Engineer: How does the starting minibinder sit on its target, a hemerythrin-like domain-containing protein from Bradyrhizobium?

Target: MIIDLLRREHRNIDLLLTVLERELQLFERGRRPDYEVIRAIISYFKVYPEVYHHPQEDLIFAKLTLRDPDAAATVGDLAREHADGADRLRRFAEAIDGVLADRELPRQEVGRIIRDFIVKERHHMMVEERDFFPAALKALLPQDWTEVASALTDHKDPLFSEAAEETFDALRAHILRLEQEAEAERHQVKL

Starting design: MTRNIRRYLELYAEGGISAPGFQEAQSDARADVENMTDEEFAEYKREFDEEVEEIYRRLEAAQ

Computed backbone of the complex, before any changes:
Amino acid sequence: MIIDLLRREHRNIDLLLTVLERELQLFERGRRPDYEVIRAIISYFKVYPEVYHHPQEDLIFAKLTLRDPDAAATVGDLAREHADGADRLRRFAEAIDGVLADRELPRQEVGRIIRDFIVKERHHMMVEERDFFPAALKALLPQDWTEVASALTDHKDPLFSEAAEETFDALRAHILRLEQEAEAERHQVKL
Amino acid sequence: MTRNIRRYLELYAEGGISAPGFQEAQSDARADVENMTDEEFAEYKREFDEEVEEIYRRLEAAQ
């Protein structure tokens, strides 16, 4: 159940990265992207992966390290990967803030920062799906899964509740609506 | 790192999703990853960050 949830969350994240790619393509061609869409995506990533998704994975990884340290070594340093992702997001957000403040950042450099974020986020999720999730499913015992679930509940953090998950689903749907509106406006202008 | 994966990364870095042949390259790269042995995948993981940085260094030098 938890692994299926994490896989679904990866599909949701990938969808938003695809939206970001479309806006990045406009930006790199010298056209104006919809910065409301881009900033909404940044806001989503500042909260959902960092506060909700990654802590669940970190708890599971701690159990994997105990149960199968060789598999954990093959997966790698998951916490470092998450920290590197947070740093890439910060650089991405700062680059967008700089563009909006009319700072003299080369367009090519801003584009590279965003593309690096997308490529490495997708790579991170692929490694988790190829190595981490199967290893966890193989190595963890039923009691480990119960303890992970209890640890999330014992923190009494509303971000790990069903209400929090529904809130993030709504945020994702909102971003998709914003992109649809941006695309419609772009086509109307060209008529 | 396979030839298909490197080509995907190069096309993406140069022109993003609009690059000619990008979708085929992406599909081919995805298939290569799916077909890797565990040892091949471990090597791919170790190479990934440096290969991406090398691609970007080459693009900057070409400007």

Analyst: All structures and outcomes here are computed, not measured. The binder's third helix lays Phe41, Tyr44 and Phe48 along target Val119, His123, Met126 and Val127. Its first helix and the following loop reach target Glu21, Gln25 and Arg29. Mutations are always in the binder; the partners I name belong to the target.

Engineer: Tyrosine 12 to glutamate, with glutamate 47 to asparagine: keep or toss, binding-wise?

Analyst: Tyr12, in helix 1, touches Glu21, Arg115 and Val119; binder Glu47 has no steady partner. Keep both; predicted binding improves. Glu12 gains a salt bridge to Arg122, which may outweigh repulsion from Glu21.

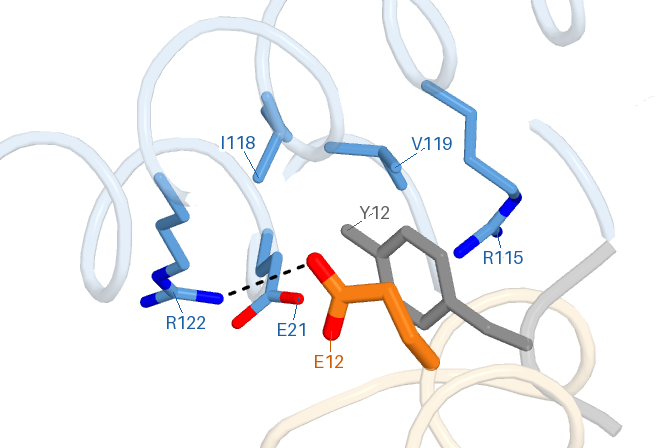
Tyrosine 12 to glutamate near Glu21 and Arg122, with the old side chain gray, the new orange and target residues blue. Each close-up shows one of several predicted models, with close polar atoms joined by dashes; the text counts only contacts that most of the models share.

Engineer: Is binding better after glutamate 12 to alanine and serine 18 to leucine, or not?

Analyst: Glu12 pairs with Arg122; the loop's Ser18 hydrogen-bonds to Gln25. Not better; it's predicted to be far worse. Both polar links vanish, and Leu18 resting against Gln25 apparently cannot compensate.

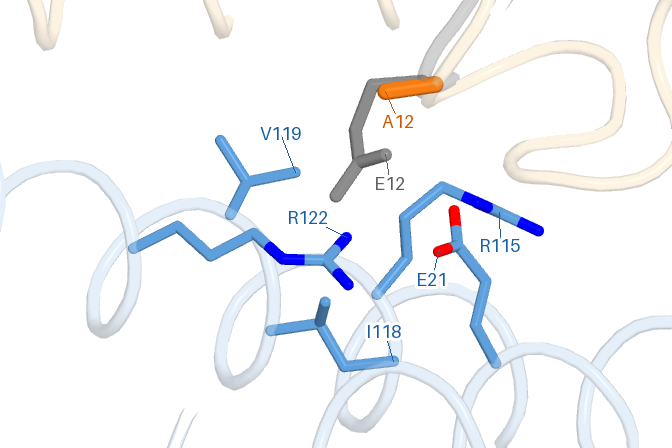
Glutamate 12 to alanine near target Arg115 and Arg122.

Engineer: Tell me plainly whether serine 18 to tyrosine, with glutamine 26 to asparagine, helps or harms binding.

Analyst: Ser18 bonds to Gln25; Gln26, in helix 2, grazes Asp14 and Arg122. Harms, as modelled. Tyr18 bonds to Arg22 instead, but binder Ile17 loses its backbone bond to Glu21, perhaps because the ring displaces the loop.

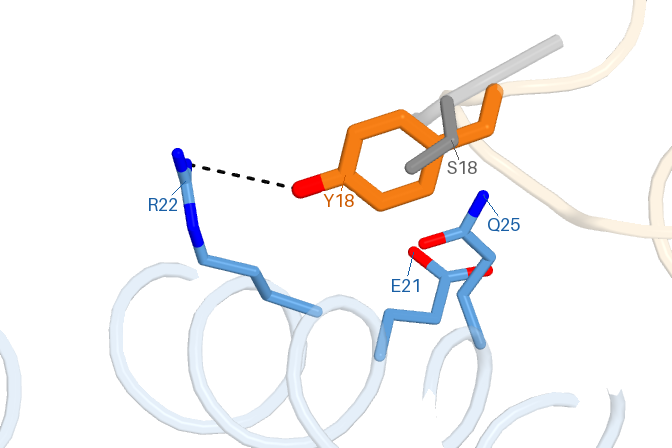
Serine 18 to tyrosine near target Arg22 and Gln25.

Engineer: Glutamate 12 to aspartate, with tyrosine 44 to valine: keep or toss?

Analyst: Glu12 reaches Arg122; Tyr44 lies against His123 and Met126, hydrogen-bonding to the histidine. Toss; predicted binding worsens sharply. No reliable placement emerges, so insufficient reach is only a guess.

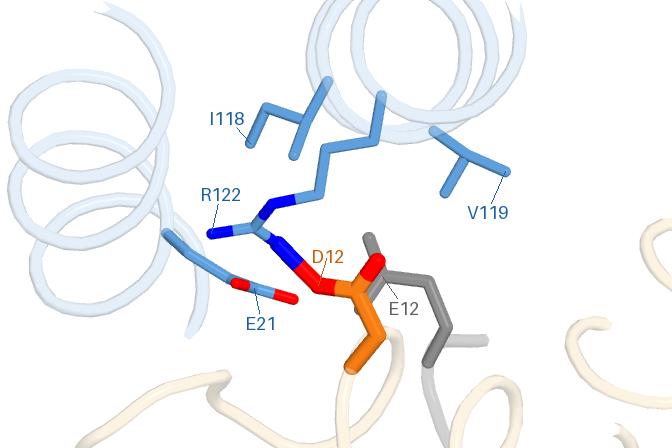
Glutamate 12 to aspartate near target Glu21 and Arg122.

Engineer: Is binding better after glutamate 34 to aspartate and phenylalanine 41 to tryptophan?

Analyst: Glu34, in helix 2, brushes Arg130; Phe41 meets Val127, Arg130 and Asp131. No, it's predicted to be worse. Trp41 adds Met126 contact and a hydrogen bond to Asp131, but its bulk may disturb neighbours: binder Val33 stops packing against Arg130, and binder Tyr44 loses its His123 bond.

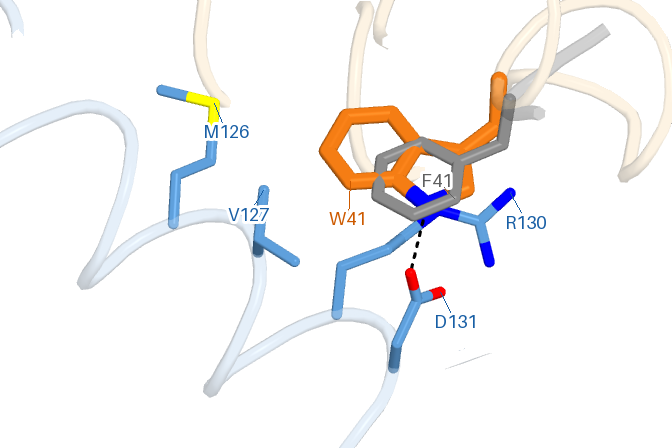
Phenylalanine 41 to tryptophan near target Met126 and Asp131.

Engineer: Does glutamine 23 to arginine, with tyrosine 56 to phenylalanine, help or harm?

Analyst: Gln23, in helix 2, has no lasting contact; Tyr56, in helix 3, leans on Arg112 and Arg115. Helps, by prediction, so both join the incumbent. Arg23 pairs with Asp14 and bonds to Thr18, while Phe56 covers Arg115 and Val119. Either the polar links or the hydrophobic packing could be responsible.

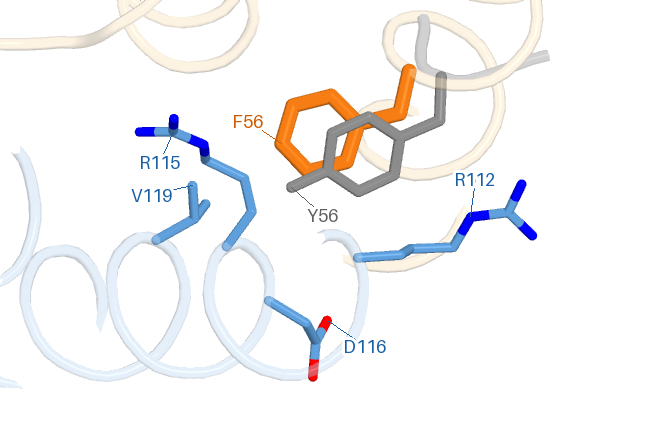
Tyrosine 56 to phenylalanine near target Arg115 and Val119.

Engineer: Glutamate 12 to tyrosine, with lysine 45 to arginine: keep or toss?

Analyst: Glu12 pairs with Arg122; Lys45, in helix 3, contacts Asp131, Val127 and the Thr74 backbone. Toss; computed binding is much worse. Arg45 adds links to Val75 and Glu81, but Tyr12 gives up its position's salt bridge and binder Arg23 loses Asp14, possibly the greater costs.

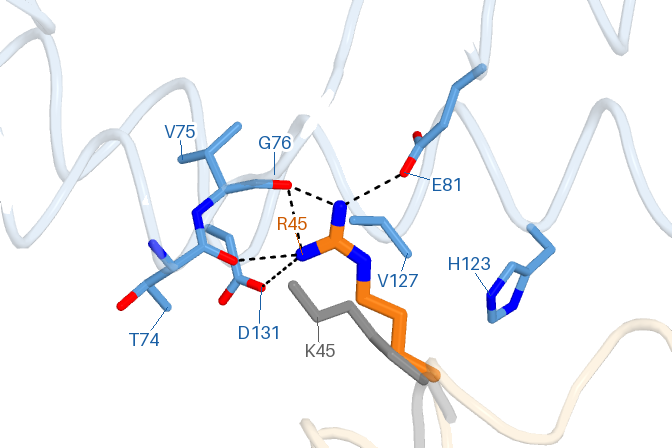
Lysine 45 to arginine near target Thr74, Glu81 and Asp131.

Engineer: Is binding better after glutamate 12 to tyrosine and phenylalanine 48 to leucine?

Analyst: Glu12 has its Arg122 bridge; Phe48 sits against Val119, Lys120 and His123. No, far worse in prediction, with no trustworthy pose. Losing both a charge and a broad ring may be why.

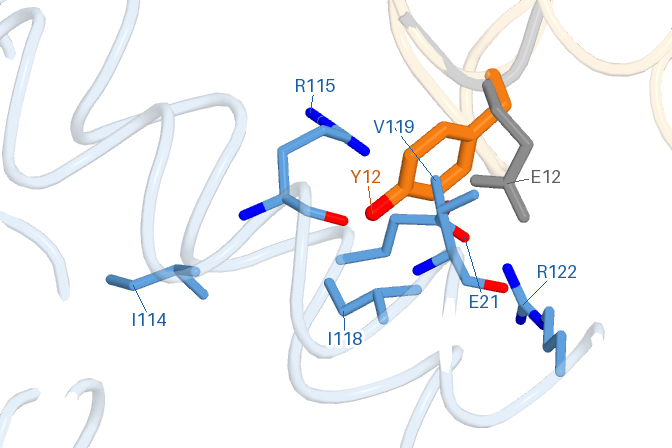
Glutamate 12 to tyrosine, overlaid on the earlier pose, near target Arg115 and Arg122.

Engineer: Plainly, does arginine 30 to tryptophan, with glutamate 60 to glutamine, help or harm?

Analyst: Arg30, in helix 2, pairs with Glu129; Glu60, in helix 3, with Arg112. Harms, the prediction says. Trp30 touches Met126 and Gln60 touches Gln108, probably a poor exchange for salt bridges.

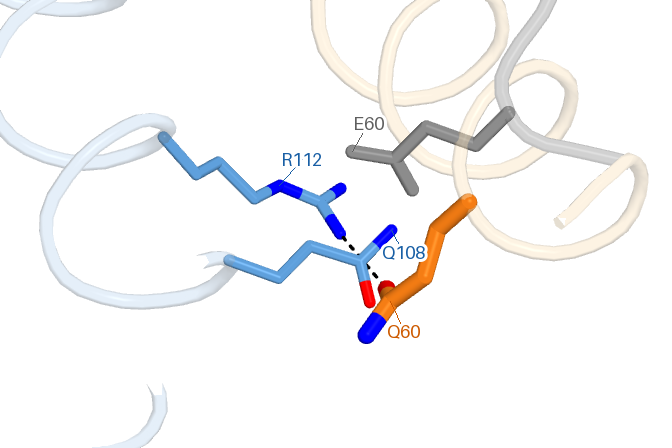
Glutamate 60 to glutamine near target Gln108 and Arg112.

Engineer: Tyrosine 8 to glutamine, with arginine 30 to tyrosine: keep or toss?

Analyst: Tyr8, in helix 1, skims Arg122; Arg30 pairs with Glu129. Toss; expected binding falls steeply. Gln8 finds no partner, Tyr30 meets Met126, and binder Arg23 loses Asp14 and Thr18. An aromatic at position 30 may again unsettle helix 2.

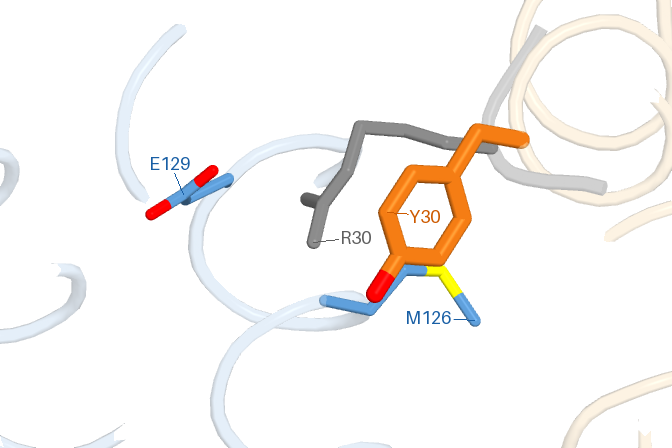
Arginine 30 to tyrosine near target Met126 and Glu129.

Engineer: Is binding better after glycine 16 to arginine and leucine 59 to valine?

Analyst: The loop's Gly16 grazes Glu21 and Arg115; Leu59, in helix 3, has no steady partner. Better, yes, as predicted, and both carry forward. Arg16 merely brushes Gln25 and Val59 stays unengaged, so their contacts don't explain it. The loop may shift: binder Gly15 gains a backbone bond to Gln25.

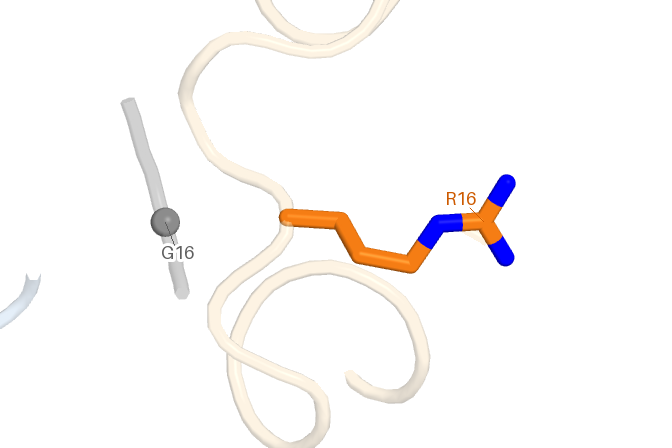
Glycine 16 to arginine, with the old binder overlaid on the new pose and no target residue close enough to draw.

Engineer: Does glutamate 12 to tyrosine, with phenylalanine 56 to tyrosine, help or harm?

Analyst: Glu12 now pairs with Arg115; Phe56 covers Arg112, Arg115, Asp116 and Val119. Harms predicted binding greatly. Tyr12 gains Ile118 and Val119 but cannot form the salt bridge, and Tyr56 retains only Asp116. Either loss could matter.

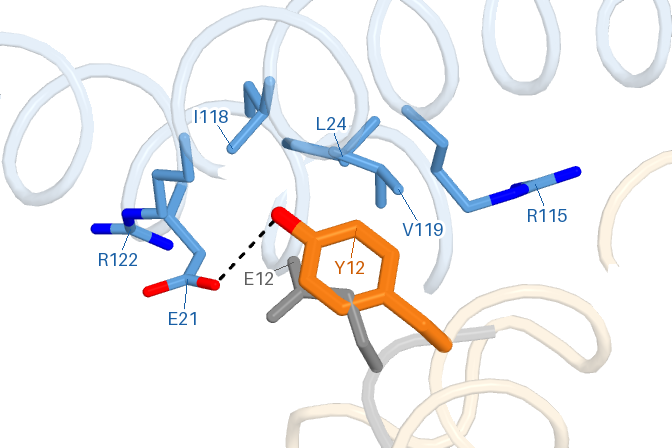
Glutamate 12 to tyrosine near target Arg115, Ile118 and Val119.

Engineer: Phenylalanine 41 to methionine, with aspartate 49 to glutamine: keep or toss?

Analyst: Phe41 meets Val127, Arg130 and Asp131; Asp49, on the same helix, skims Lys120. Either. Predicted binding is about the same, so the incumbent stays. Gln49 still skims Lys120, and Met41 retains Arg130 and Asp131, which seems sufficient.

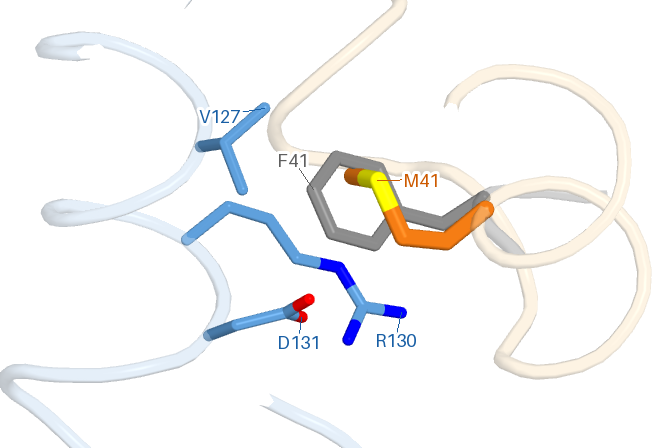
Phenylalanine 41 to methionine near target Val127, Arg130 and Asp131.

Engineer: Is binding better after leucine 9 to methionine and phenylalanine 41 to valine?

Analyst: Leu9, in helix 1, touches Val119; Phe41 has those same partners. Not better; essentially unchanged in prediction, and neither is kept. Met9 retains Val119 and Val41 only Arg130, suggesting the ring is dispensable.

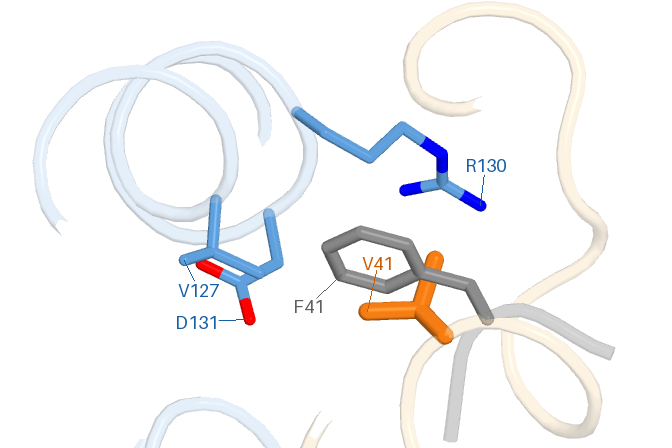
Phenylalanine 41 to valine near target Val127 and Arg130.

Engineer: Tell me whether serine 18 to aspartate, with phenylalanine 56 to tyrosine, helps or harms.

Analyst: Ser18 bonds to Gln25; Phe56 spans the patch from Arg112 to Val119. Helps, as computed, and both stay. Asp18 keeps the bond and adds a salt bridge to Arg29, while Tyr56 hydrogen-bonds to Asp116. Either may contribute, and tyrosine's acceptance here points to position 12 for the earlier round's drop.

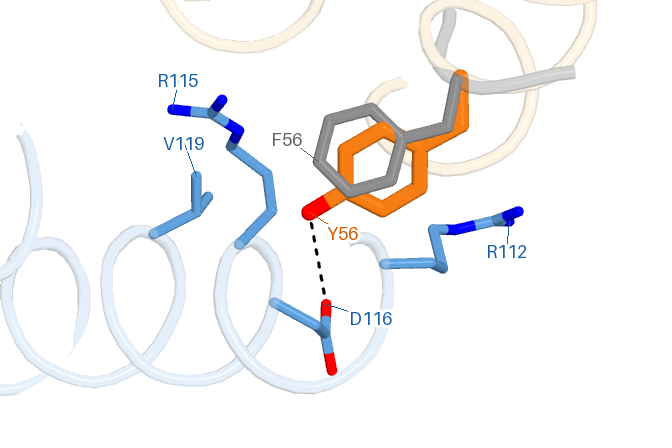
Phenylalanine 56 to tyrosine near target Arg112 and Asp116.

Engineer: Arginine 23 to aspartate, with arginine 30 to glutamate: keep or toss?

Analyst: Arg23 now pairs with Glu21 and Arg30 with Asp14, though both sit near the positive Arg122. Toss; modelled binding worsens greatly. Neither acid finds a steady partner, so the salt bridges probably outweigh that repulsion.

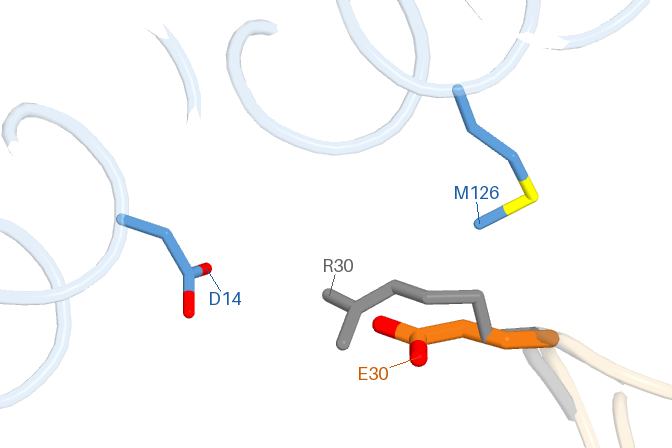
Arginine 30 to glutamate near target Asp14 and Met126.

Engineer: Is binding better after glycine 15 to leucine and aspartate 18 to proline?

Analyst: Both loop residues bond to Gln25, and Asp18 also pairs with Arg29. No, it's predicted to be far worse, and the placement is uncertain. Proline removes the charge, and both mutations may restrict the loop's shape.

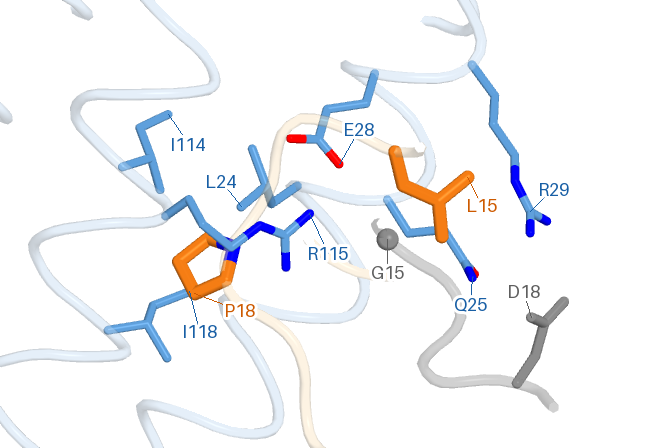
Glycine 15 to leucine and aspartate 18 to proline, overlaid on the earlier pose, near target Gln25 and Arg29.

Engineer: Does phenylalanine 48 to glutamine, with tyrosine 56 to arginine, help or harm?

Analyst: Phe48 covers Val119, Lys120 and His123; Tyr56 meets Arg112 and Asp116. Harms predicted binding severely, leaving no dependable pose. Lost aromatic packing and a positive charge near target arginines are plausible causes.

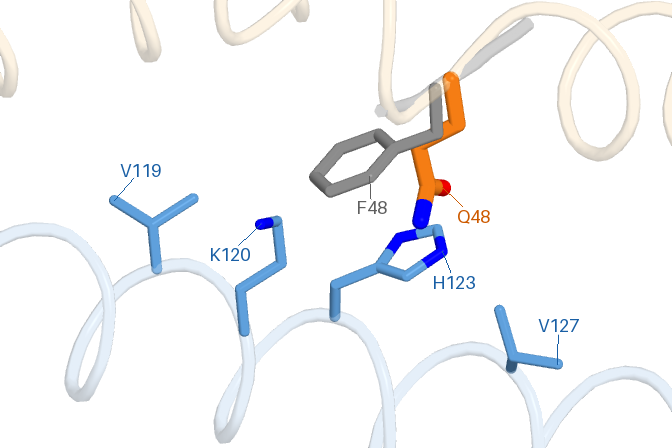
Phenylalanine 48 to glutamine, overlaid on the earlier pose, near target Val119, Lys120 and His123.

Engineer: Which design is best overall?

Analyst: The incumbent carrying Glu12, Arg16, Asp18, Arg23, Asn47 and Val59, with Tyr56 restored. It has a confidently modelled interface and is predicted to bind far better than the start.

Final design: MTRNIRRYLELEAEGRIDAPGFREAQSDARADVENMTDEEFAEYKRNFDEEVEEIYRRVEAAQ

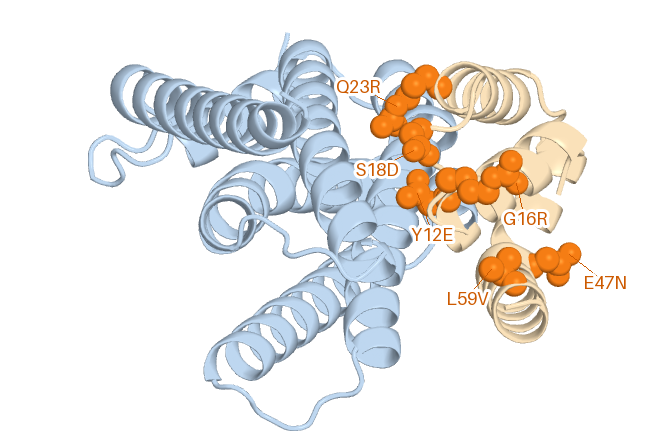
The final complex, target pale blue and binder pale orange, with side chains that differ from the start as orange spheres.

Engineer: What does this target want from a binder?

Analyst: Mutations come in pairs, so individual credit is inferred. The predictions favor matched charges: binder Glu12 facing Arg115 and Arg122, Asp18 facing Arg29, Glu60 facing Arg112, and arginines at 23 and 30 facing Glu21 and Asp14. They also favor keeping aromatics at binder positions 44, 48 and 56, along the target helix from Arg112 to His123.

Position 41 tolerates smaller hydrophobic side chains, though the tryptophan variant fares worse. The predictions argue against replacing Glu12, even with aspartate, putting aromatics at 30, reversing the charges at 23 and 30, or placing bulky or rigid residues at loop positions 15 and 18.